Fitting a minibinder to a Pseudomonas DUF2135 protein

How can a small protein cover a patch of nonpolar side chains while satisfying the charged and polar groups around it? That is the problem posed by this site, formed mostly of strands, on a DUF2135 domain-containing protein from an unclassified Pseudomonas.

The target sequence is: MSFFQSNKKRGAAQRFITVSAETTATVSNRVDLSTQVVQFEADEHSNNVVFASRANTGDYSERNKKGIVLVLDKDTPTGQYSATDPKFPSLYYFETGENENFTTSYQYHAKSGSLTLEVVENSTDKLHLELDFDFKGEDSRTEELKITGKSVFIVLFNDK

The starting binder, 63 residues long, is: MVFQSELDGYRLRLYRYEEGGRTKWELEVRRLSDPSDVRTYYFEAPDFAEVWRLMDRDVLAHL

Structure prediction before any mutation:
């Protein structure tokens, strides 16, 4: 594996991962979120993976971003869970904002609600998850938003 | 290395290391169009979920 040998200091990985996604959600007092942009990462040191669904705020600002982030144990079985279940170490909605002097990021971490997970496939070659979520998120200013939506995540692992 | 990936024209690399019994993390963010534009960020967090929250709050959400 050239990736984890000589390339670890400078070089590119040789394992190819294809990620596709669709996330739609309503967020209290916000424009609905709809995106196919996703970042997937797997933690080499645990069984956790992250799906970060990301969207722009449309025509209002190039710097304004929003999204929904889920960190979960990759082998979580199909089921219905509390949004705060330990199998989901992180679930939050985020939005950046801009004021006169700086850009700000606000994270609304799940404090209550539910997440329904369907594992369509979890094999060495493919991870296909479908989720329904309905949670209340709270940020550091104690502002609370209700986030309700659905995600489909499909990860293809290609070793060649 | 924990992971390497690309996000919006940047290459991201995340490293984890132990120092003095503490778990520390280094995130390297390199612009693909200008490889001399590289920034490195350091975090202390006990696990991946917490470091992701910090990286996203301070760096990734702003890229």
């Amino acid at each position: 594996m050239s990736f984890f040998q000589s390339n670890k200091k400078r070089g590119a990985a040789q394992r190819f991962i294809t990620v596709s996604a669709e996330t739609t959600a309503t967020v209290s007092n916000r424009v609905d979120l709809s995106t196919q942009v996703v970042q997937f990462e797997a933690d080499e040191h645990s069984n956790n993976v992250v799906f970060a669904s990301r969207a722009n705020t449309g025509d209002y600002s190039e710097r304004n971003k929003k999204g929904i982030v889920l960190v979960l144990d990759k082998d979580t079985p199909t089921g219905q869970y509390s949004a705060t279940d330990p199998k989901f170490p992180s679930l939050y909605y985020f939005e950046t904002g801009e004021n006169e002097n700086f850009t700000t990021s606000y994270q609304y971490h799940a404090k209550s609600g539910s997440l329904t997970l369907e594992v369509v496939e979890n094999s060495t070659d493919k991870l296909h998850l479908e989720l329904d979520f309905d949670f209340k998120g709270e940020d550091s200013r104690t502002e609370e938003l209700k986030i309700t939506g659905k995600s489909v995540f499909i990860v293809l692992f290609n070793d060649k | 290395m924990v992971f390497q990936s690309e996000l919006d024209g940047y290459r991201l690399r995340l490293y984890r290391y132990e120092e003095g019994g503490r778990t520390k993390w280094e995130l390297e963010v390199r612009r693909l169009s200008d490889p001399s534009d590289v920034r490195t960020y350091y975090f202390e967090a006990p696990d991946f979920a917490e470091v992701w929250r910090l990286m996203d709050r301070d760096v990734l959400a702003h890229l």

All structures and binding outcomes here are computational predictions, not measurements, and would need experiments to confirm them. Each trial changes the binder and is compared with the template, the best design so far.

What do L7W, F48V and D56E do together? Binder Leu7 touches target Gln39, Phe48 rests on target Asp43 and Val50, and Asp56 bonds to target Arg54 and Tyr92. The calculation strongly disfavors the set and finds no reliable binding arrangement. Resizing three interface residues may spoil the fit.

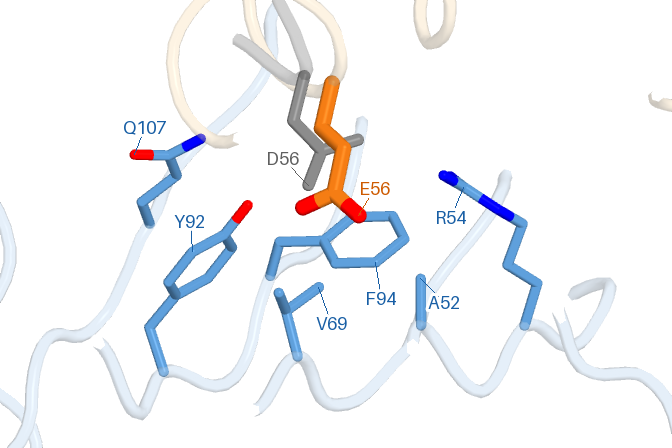
D56E near target Arg54 and Tyr92, with the old side chain gray, the new one orange and target residues blue. These views use one predicted model apiece and draw its polar contacts as dashes; the text counts only contacts that most of the models share.

What about M1I, Y15W and L63D? Binder Met1 grazes target Glu44, Tyr15 has no lasting contact, and the Leu63 backbone bonds to target Lys65. Predicted binding is much weaker. No dependable complex emerges to show which change is responsible.

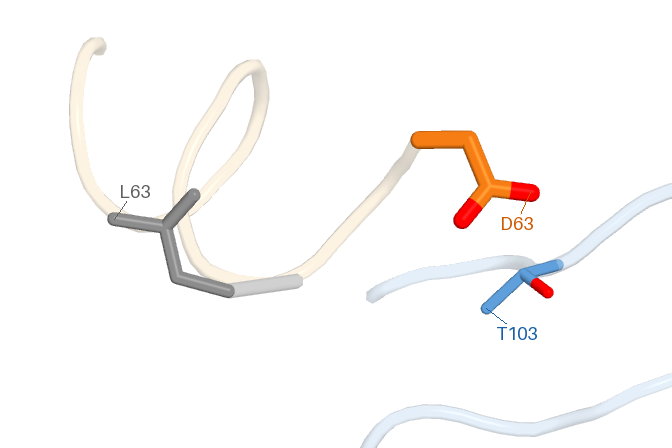
L63D beside target Thr103.

How does D56H fare? In the binder's helix, Asp56 forms a salt bridge with target Arg54 and a hydrogen bond with target Tyr92. The change is expected to enhance affinity and enters the template. His56 keeps the Tyr92 bond and lies against both target Tyr92 and Phe94, suggesting that a polar ring suits this aromatic patch. Target Arg54 now pairs with binder Asp8 and the Leu63 backbone, while binder His62 reaches target Thr96.

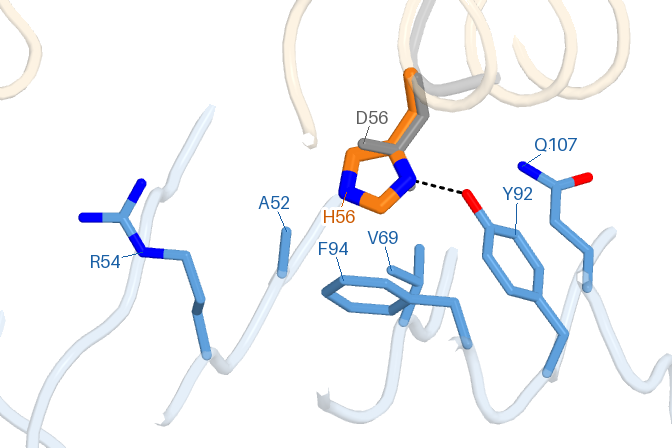
D56H among target Arg54, Tyr92 and Phe94.

What follows from L60T, at a helix residue that only brushes target Gln39? The calculation strongly disfavors it. Thr60 makes no lasting contact and the binder shifts, parting its Ala49 from target Val71 and its His62 from target Thr103 and Thr104. Leucine may help position the helix.

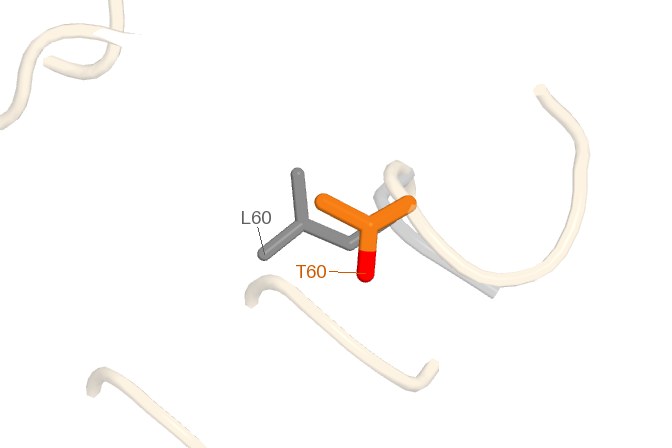
L60T, with no target residue near enough to show.

What happens with V2I, L7I and L60Y? Binder Val2 sits against target Asp43 and His45 and pairs backbones with target Glu44. Binder Leu7 and, faintly, Leu60 touch target Gln39. A large drop in affinity is expected. Tyr60 gains a hydrogen bond to Gln39, but the binder moves, Ile2 loses the backbone pairing and several helix contacts disappear, which probably outweighs the gain.

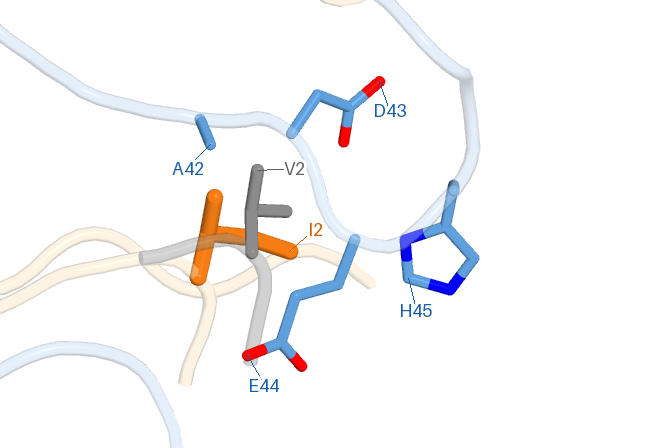
V2I alongside target Asp43, Glu44 and His45.

What is the effect of R53A? Binder Arg53 leans on target His109, and its backbone bonds to target Gln107. The variant is predicted to bind far more weakly and cannot be placed with confidence. In this template, the long side chain may help steady the helix on the target.

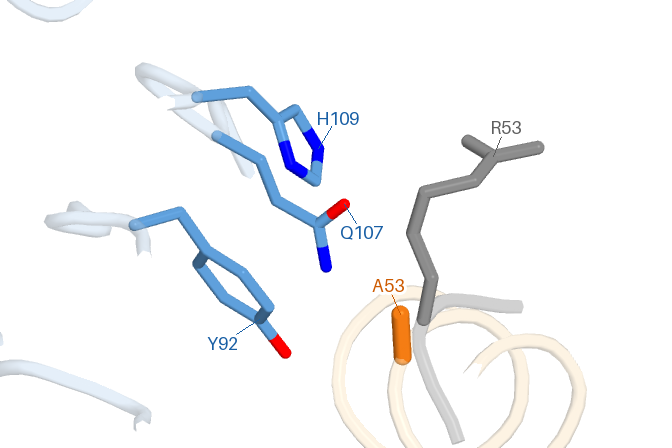
R53A near target Tyr92, Gln107 and His109.

How do S5R, D8S and L12F compare? Binder Ser5 hydrogen-bonds to target Glu41, Asp8 pairs with target Arg54, and Leu12 skims target Gln39. The combination is heavily disfavored by the calculation, with no settled orientation. Serine cannot keep the salt bridge, and the larger residues may crowd the strands.

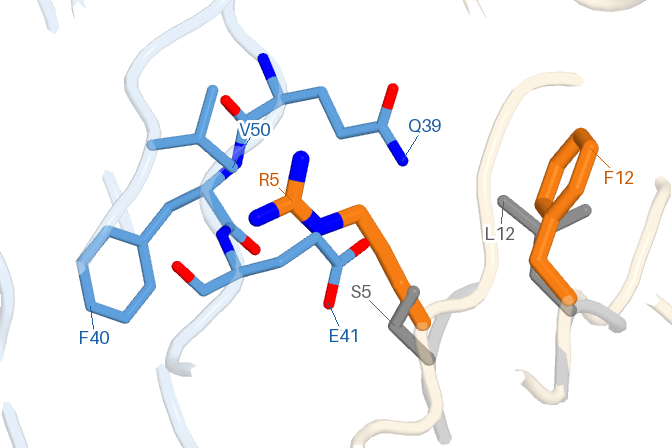
S5R and L12F near target Gln39 and Glu41.

What does F3M do, where the binder's first strand lays a ring on target Glu41? It is expected to reduce affinity sharply. Met3 still touches Glu41 and the binder's Arg57 backbone gains a bond to target Ser105, but helix contacts with target Val71, Thr103 and Thr104 vanish. The rigid ring may help seat the whole binder.

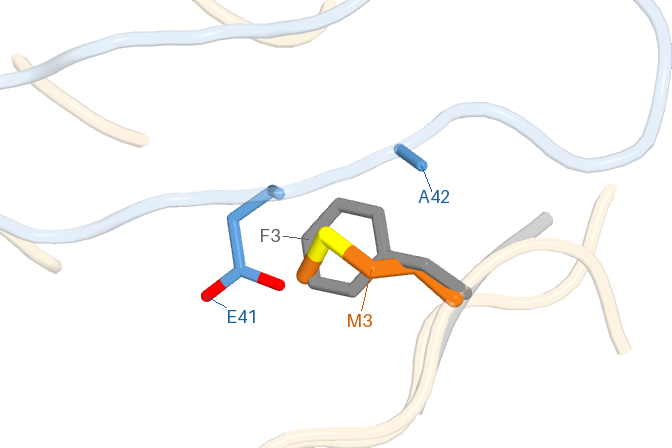
F3M beside target Glu41 and Ala42.

What comes of L7T, F48Y and H62N? Binder Leu7 meets target Gln39, Phe48 meets target Asp43 and Val50, and His62 covers target Thr96, Thr103 and Thr104. Modelled binding is much weaker, with no trustworthy arrangement. An added hydroxyl at 48 or a lost ring at 62 could disturb packing.

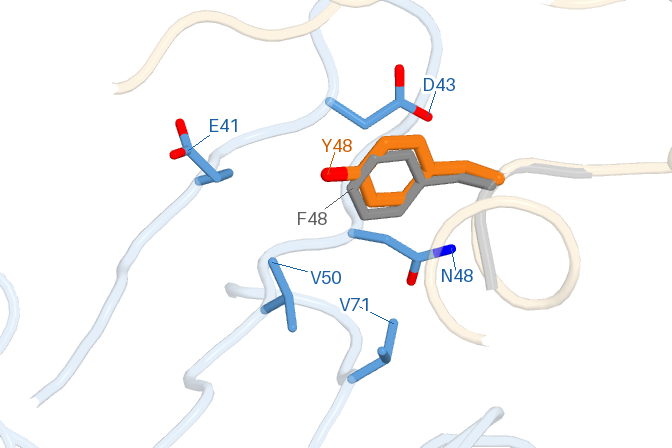
F48Y near target Asp43, Asn48 and Val50.

And L7T alone, where binder Leu7 lies against target Gln39? Predicted affinity is essentially unchanged, and the template keeps leucine. Thr7 only grazes Gln39, so this contact seems dispensable, and the previous loss probably involves F48Y, H62N or both.

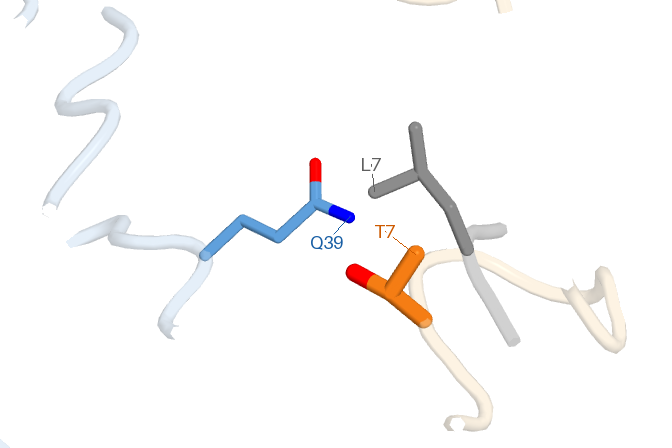
L7T beside target Gln39.

What do A49W, H56D and H62L bring? Binder Ala49 nestles against target Val71 and Pro89, His56 against target Tyr92 and Phe94, and His62 against the target's threonines. The calculation strongly disfavors them and leaves the complex unresolved. Aspartate undoes an earlier gain, and tryptophan may be too bulky.

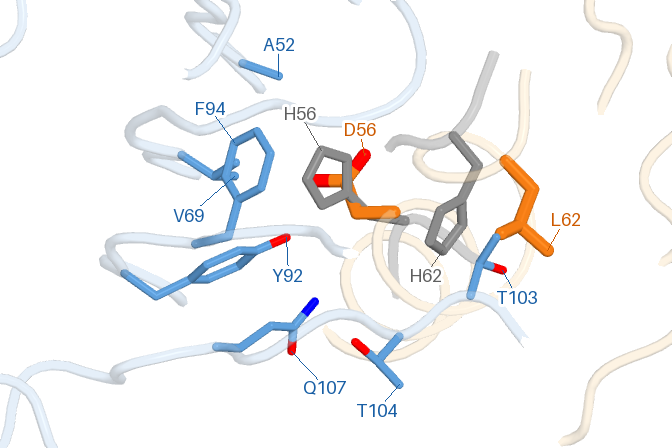
H62L and H56D near target Tyr92, Phe94 and Thr103.

How about V2A, H56M and A61P? Binder Val2 lines the target loop from Asp43 to His45, His56 bonds to target Tyr92, and Ala61 touches target Phe94. Far weaker binding is predicted, without a clear placement. Methionine lacks histidine's polar ring and proline tends to break helices, so either could contribute.

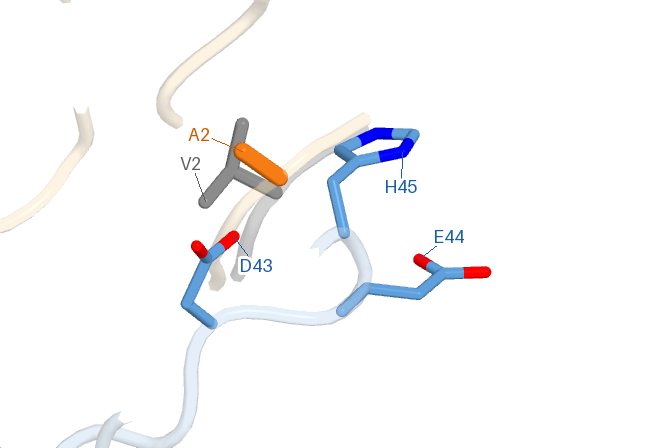
V2A alongside target Asp43, Glu44 and His45.

What happens at the binder's ends with M1F, F3Y and L63Q? Met1 brushes target Glu44 and His45, Phe3 covers target Glu41, and the Leu63 backbone bonds to target Arg54. Affinity is expected to fall steeply. No reliable structure results, and the contacts do not explain why.

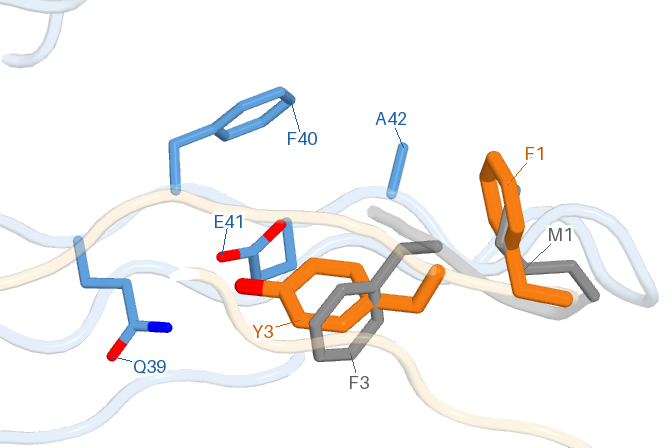
M1F and F3Y near target Glu41 and Ala42.

Where do V2D, A49L and R57L lead? Binder Val2 adjoins target Asp43 and Glu44, Ala49 meets target Val71 and Pro89, and Arg57 skims target Ser105 and Gln107. The calculation disfavors the set by a wide margin, leaving the binder's position uncertain. Asp2 may be repelled by the acidic target loop.

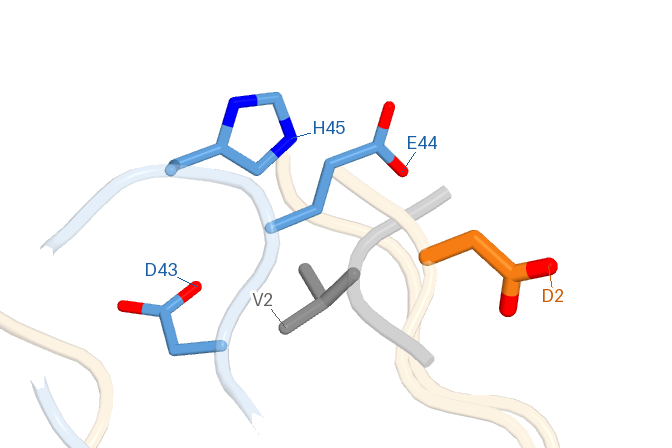
V2D facing target Asp43, Glu44 and His45.

What results from F48Y, A49L and L63N? Binder Phe48 and Ala49 cover target Val50, Val71 and Pro89, while the Leu63 backbone holds target Arg54. This variant is predicted to bind much more weakly and has no convincing fit. Enlarging neighboring helix residues may overfill that nonpolar patch.

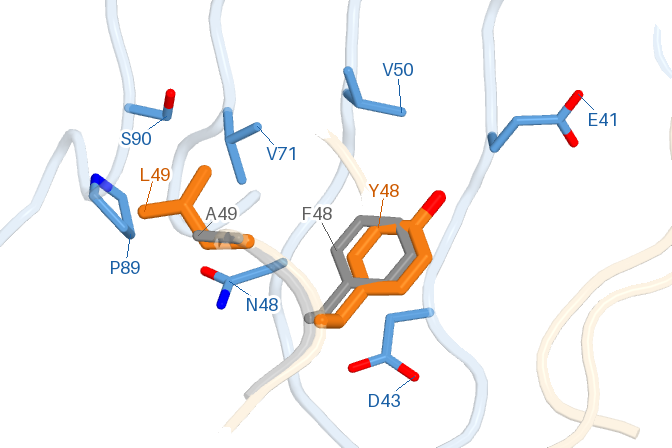
F48Y and A49L near target Val50, Val71 and Pro89.

How do R16K, A49I and R57K fare? Binder Arg16 grazes target His45, Ala49 abuts target Val71 and Pro89, and Arg57 brushes target Ser105 and Gln107. The changes are expected to reduce affinity greatly, and the complex is poorly defined. Since both lysines preserve charge, bulk at 49 is a plausible cause, though it is not isolated.

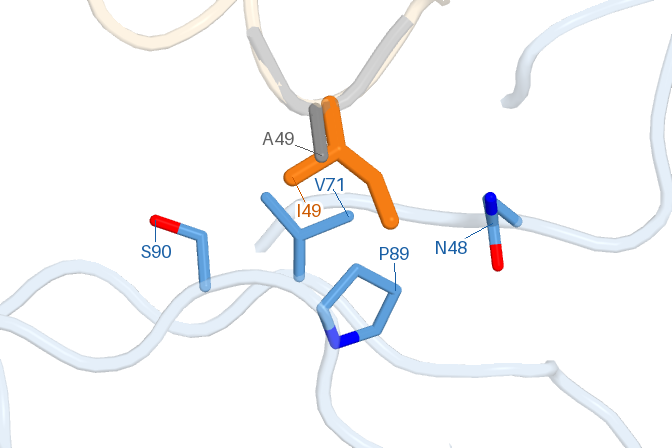
A49I beside target Val71 and Pro89.

What about D8E, R16Q and R57W? Binder Asp8 forms the salt bridge to target Arg54, while the binder's Arg16 and Arg57 lightly touch target His45, Ser105 and Gln107. The calculation strongly disfavors this set and yields no secure placement. A longer acid might misalign the bridge, or tryptophan might crowd the target strand.

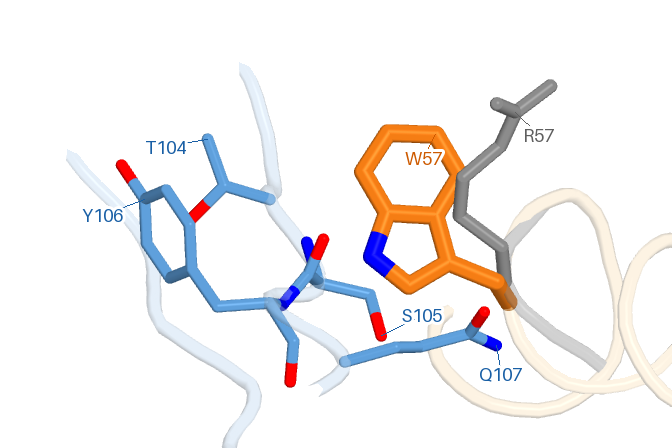
R57W near target Ser105 and Gln107.

What do R22K, W52Y and R53A do together? Binder Arg22 has no lasting contact, Trp52 rests on target Gln39, Glu41 and Val50, and Arg53 engages target Gln107 and His109. The variant is predicted to bind more tightly and becomes the template. Lys22 remains off the interface, Tyr52 lies on target Val50 and Val69, and Ala53 keeps the backbone bond to Gln107. Binder Ser5 and the Glu6 backbone gain bonds to target Gln39, and His56 reaches target Val69, though Leu63 releases target Arg54. The smaller ring at 52 may free Gln39 for these bonds. R53A alone is strongly disfavored, so its effect apparently depends on the accompanying changes.

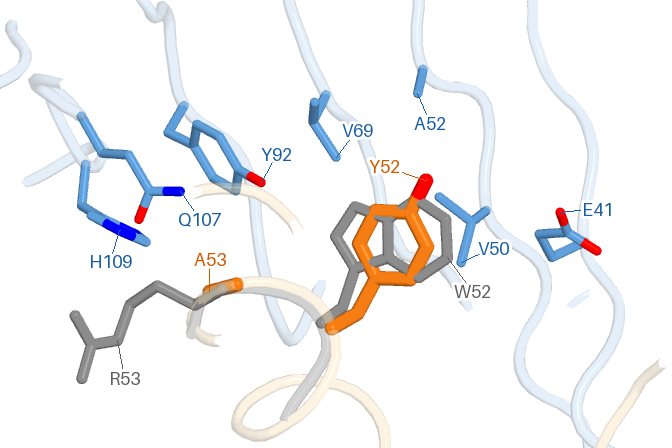
W52Y and R53A among target Val50, Val69, Gln107 and His109.

What does Y52H do, where binder Tyr52 covers target Val50 and Val69? It is expected to reduce affinity greatly, and no dependable arrangement is found. Histidine is probably too small and polar for these valines.

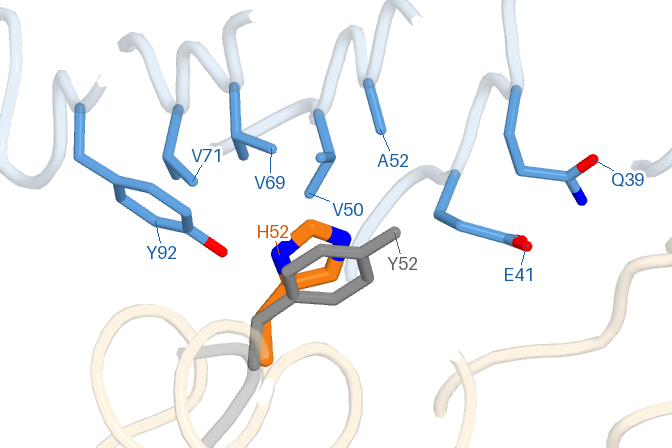
Y52H near target Val50 and Val69.

The best design overall carries R22K, W52Y, R53A and D56H, and is predicted to bind far more tightly than the start, with a confidently modelled interface. Its sequence is: MVFQSELDGYRLRLYRYEEGGKTKWELEVRRLSDPSDVRTYYFEAPDFAEVYALMHRDVLAHL

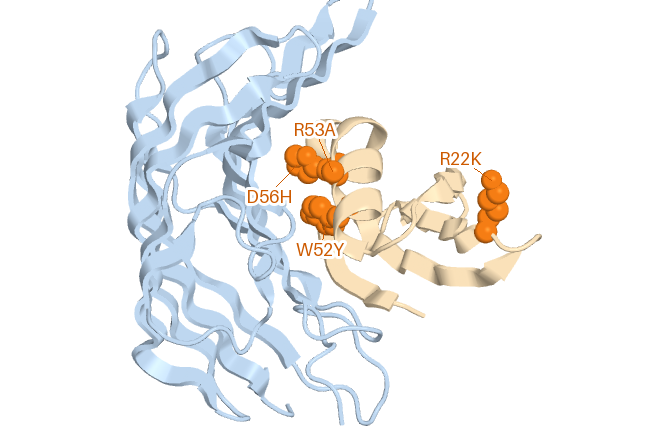
The final complex, with the target pale blue, the binder pale orange and the changed side chains as orange spheres.

What, then, does this target want? Along the binder's first strand and the following loop, the predictions favor Val2 pairing backbones with target Glu44, the Phe3 ring on target Glu41, a small polar Ser5 bonding to target Gln39 and Glu41, and acidic Asp8 opposite target Arg54. Position 7 tolerates threonine.

Along the helix, they favor aromatic Phe48 and Tyr52 over target Val50 and its neighbors, small Ala49 against target Val71 and Pro89, and polar rings at 56 and 62, facing target Tyr92 and Phe94 and the target's threonines respectively. Alanine at 53 is favored only alongside Tyr52 and Lys22. The predictions argue against methionine at 3, histidine at 52 and threonine at 60. Less certainly, because these come only in combinations, they also argue against bulk at 49 and negative charge at 2.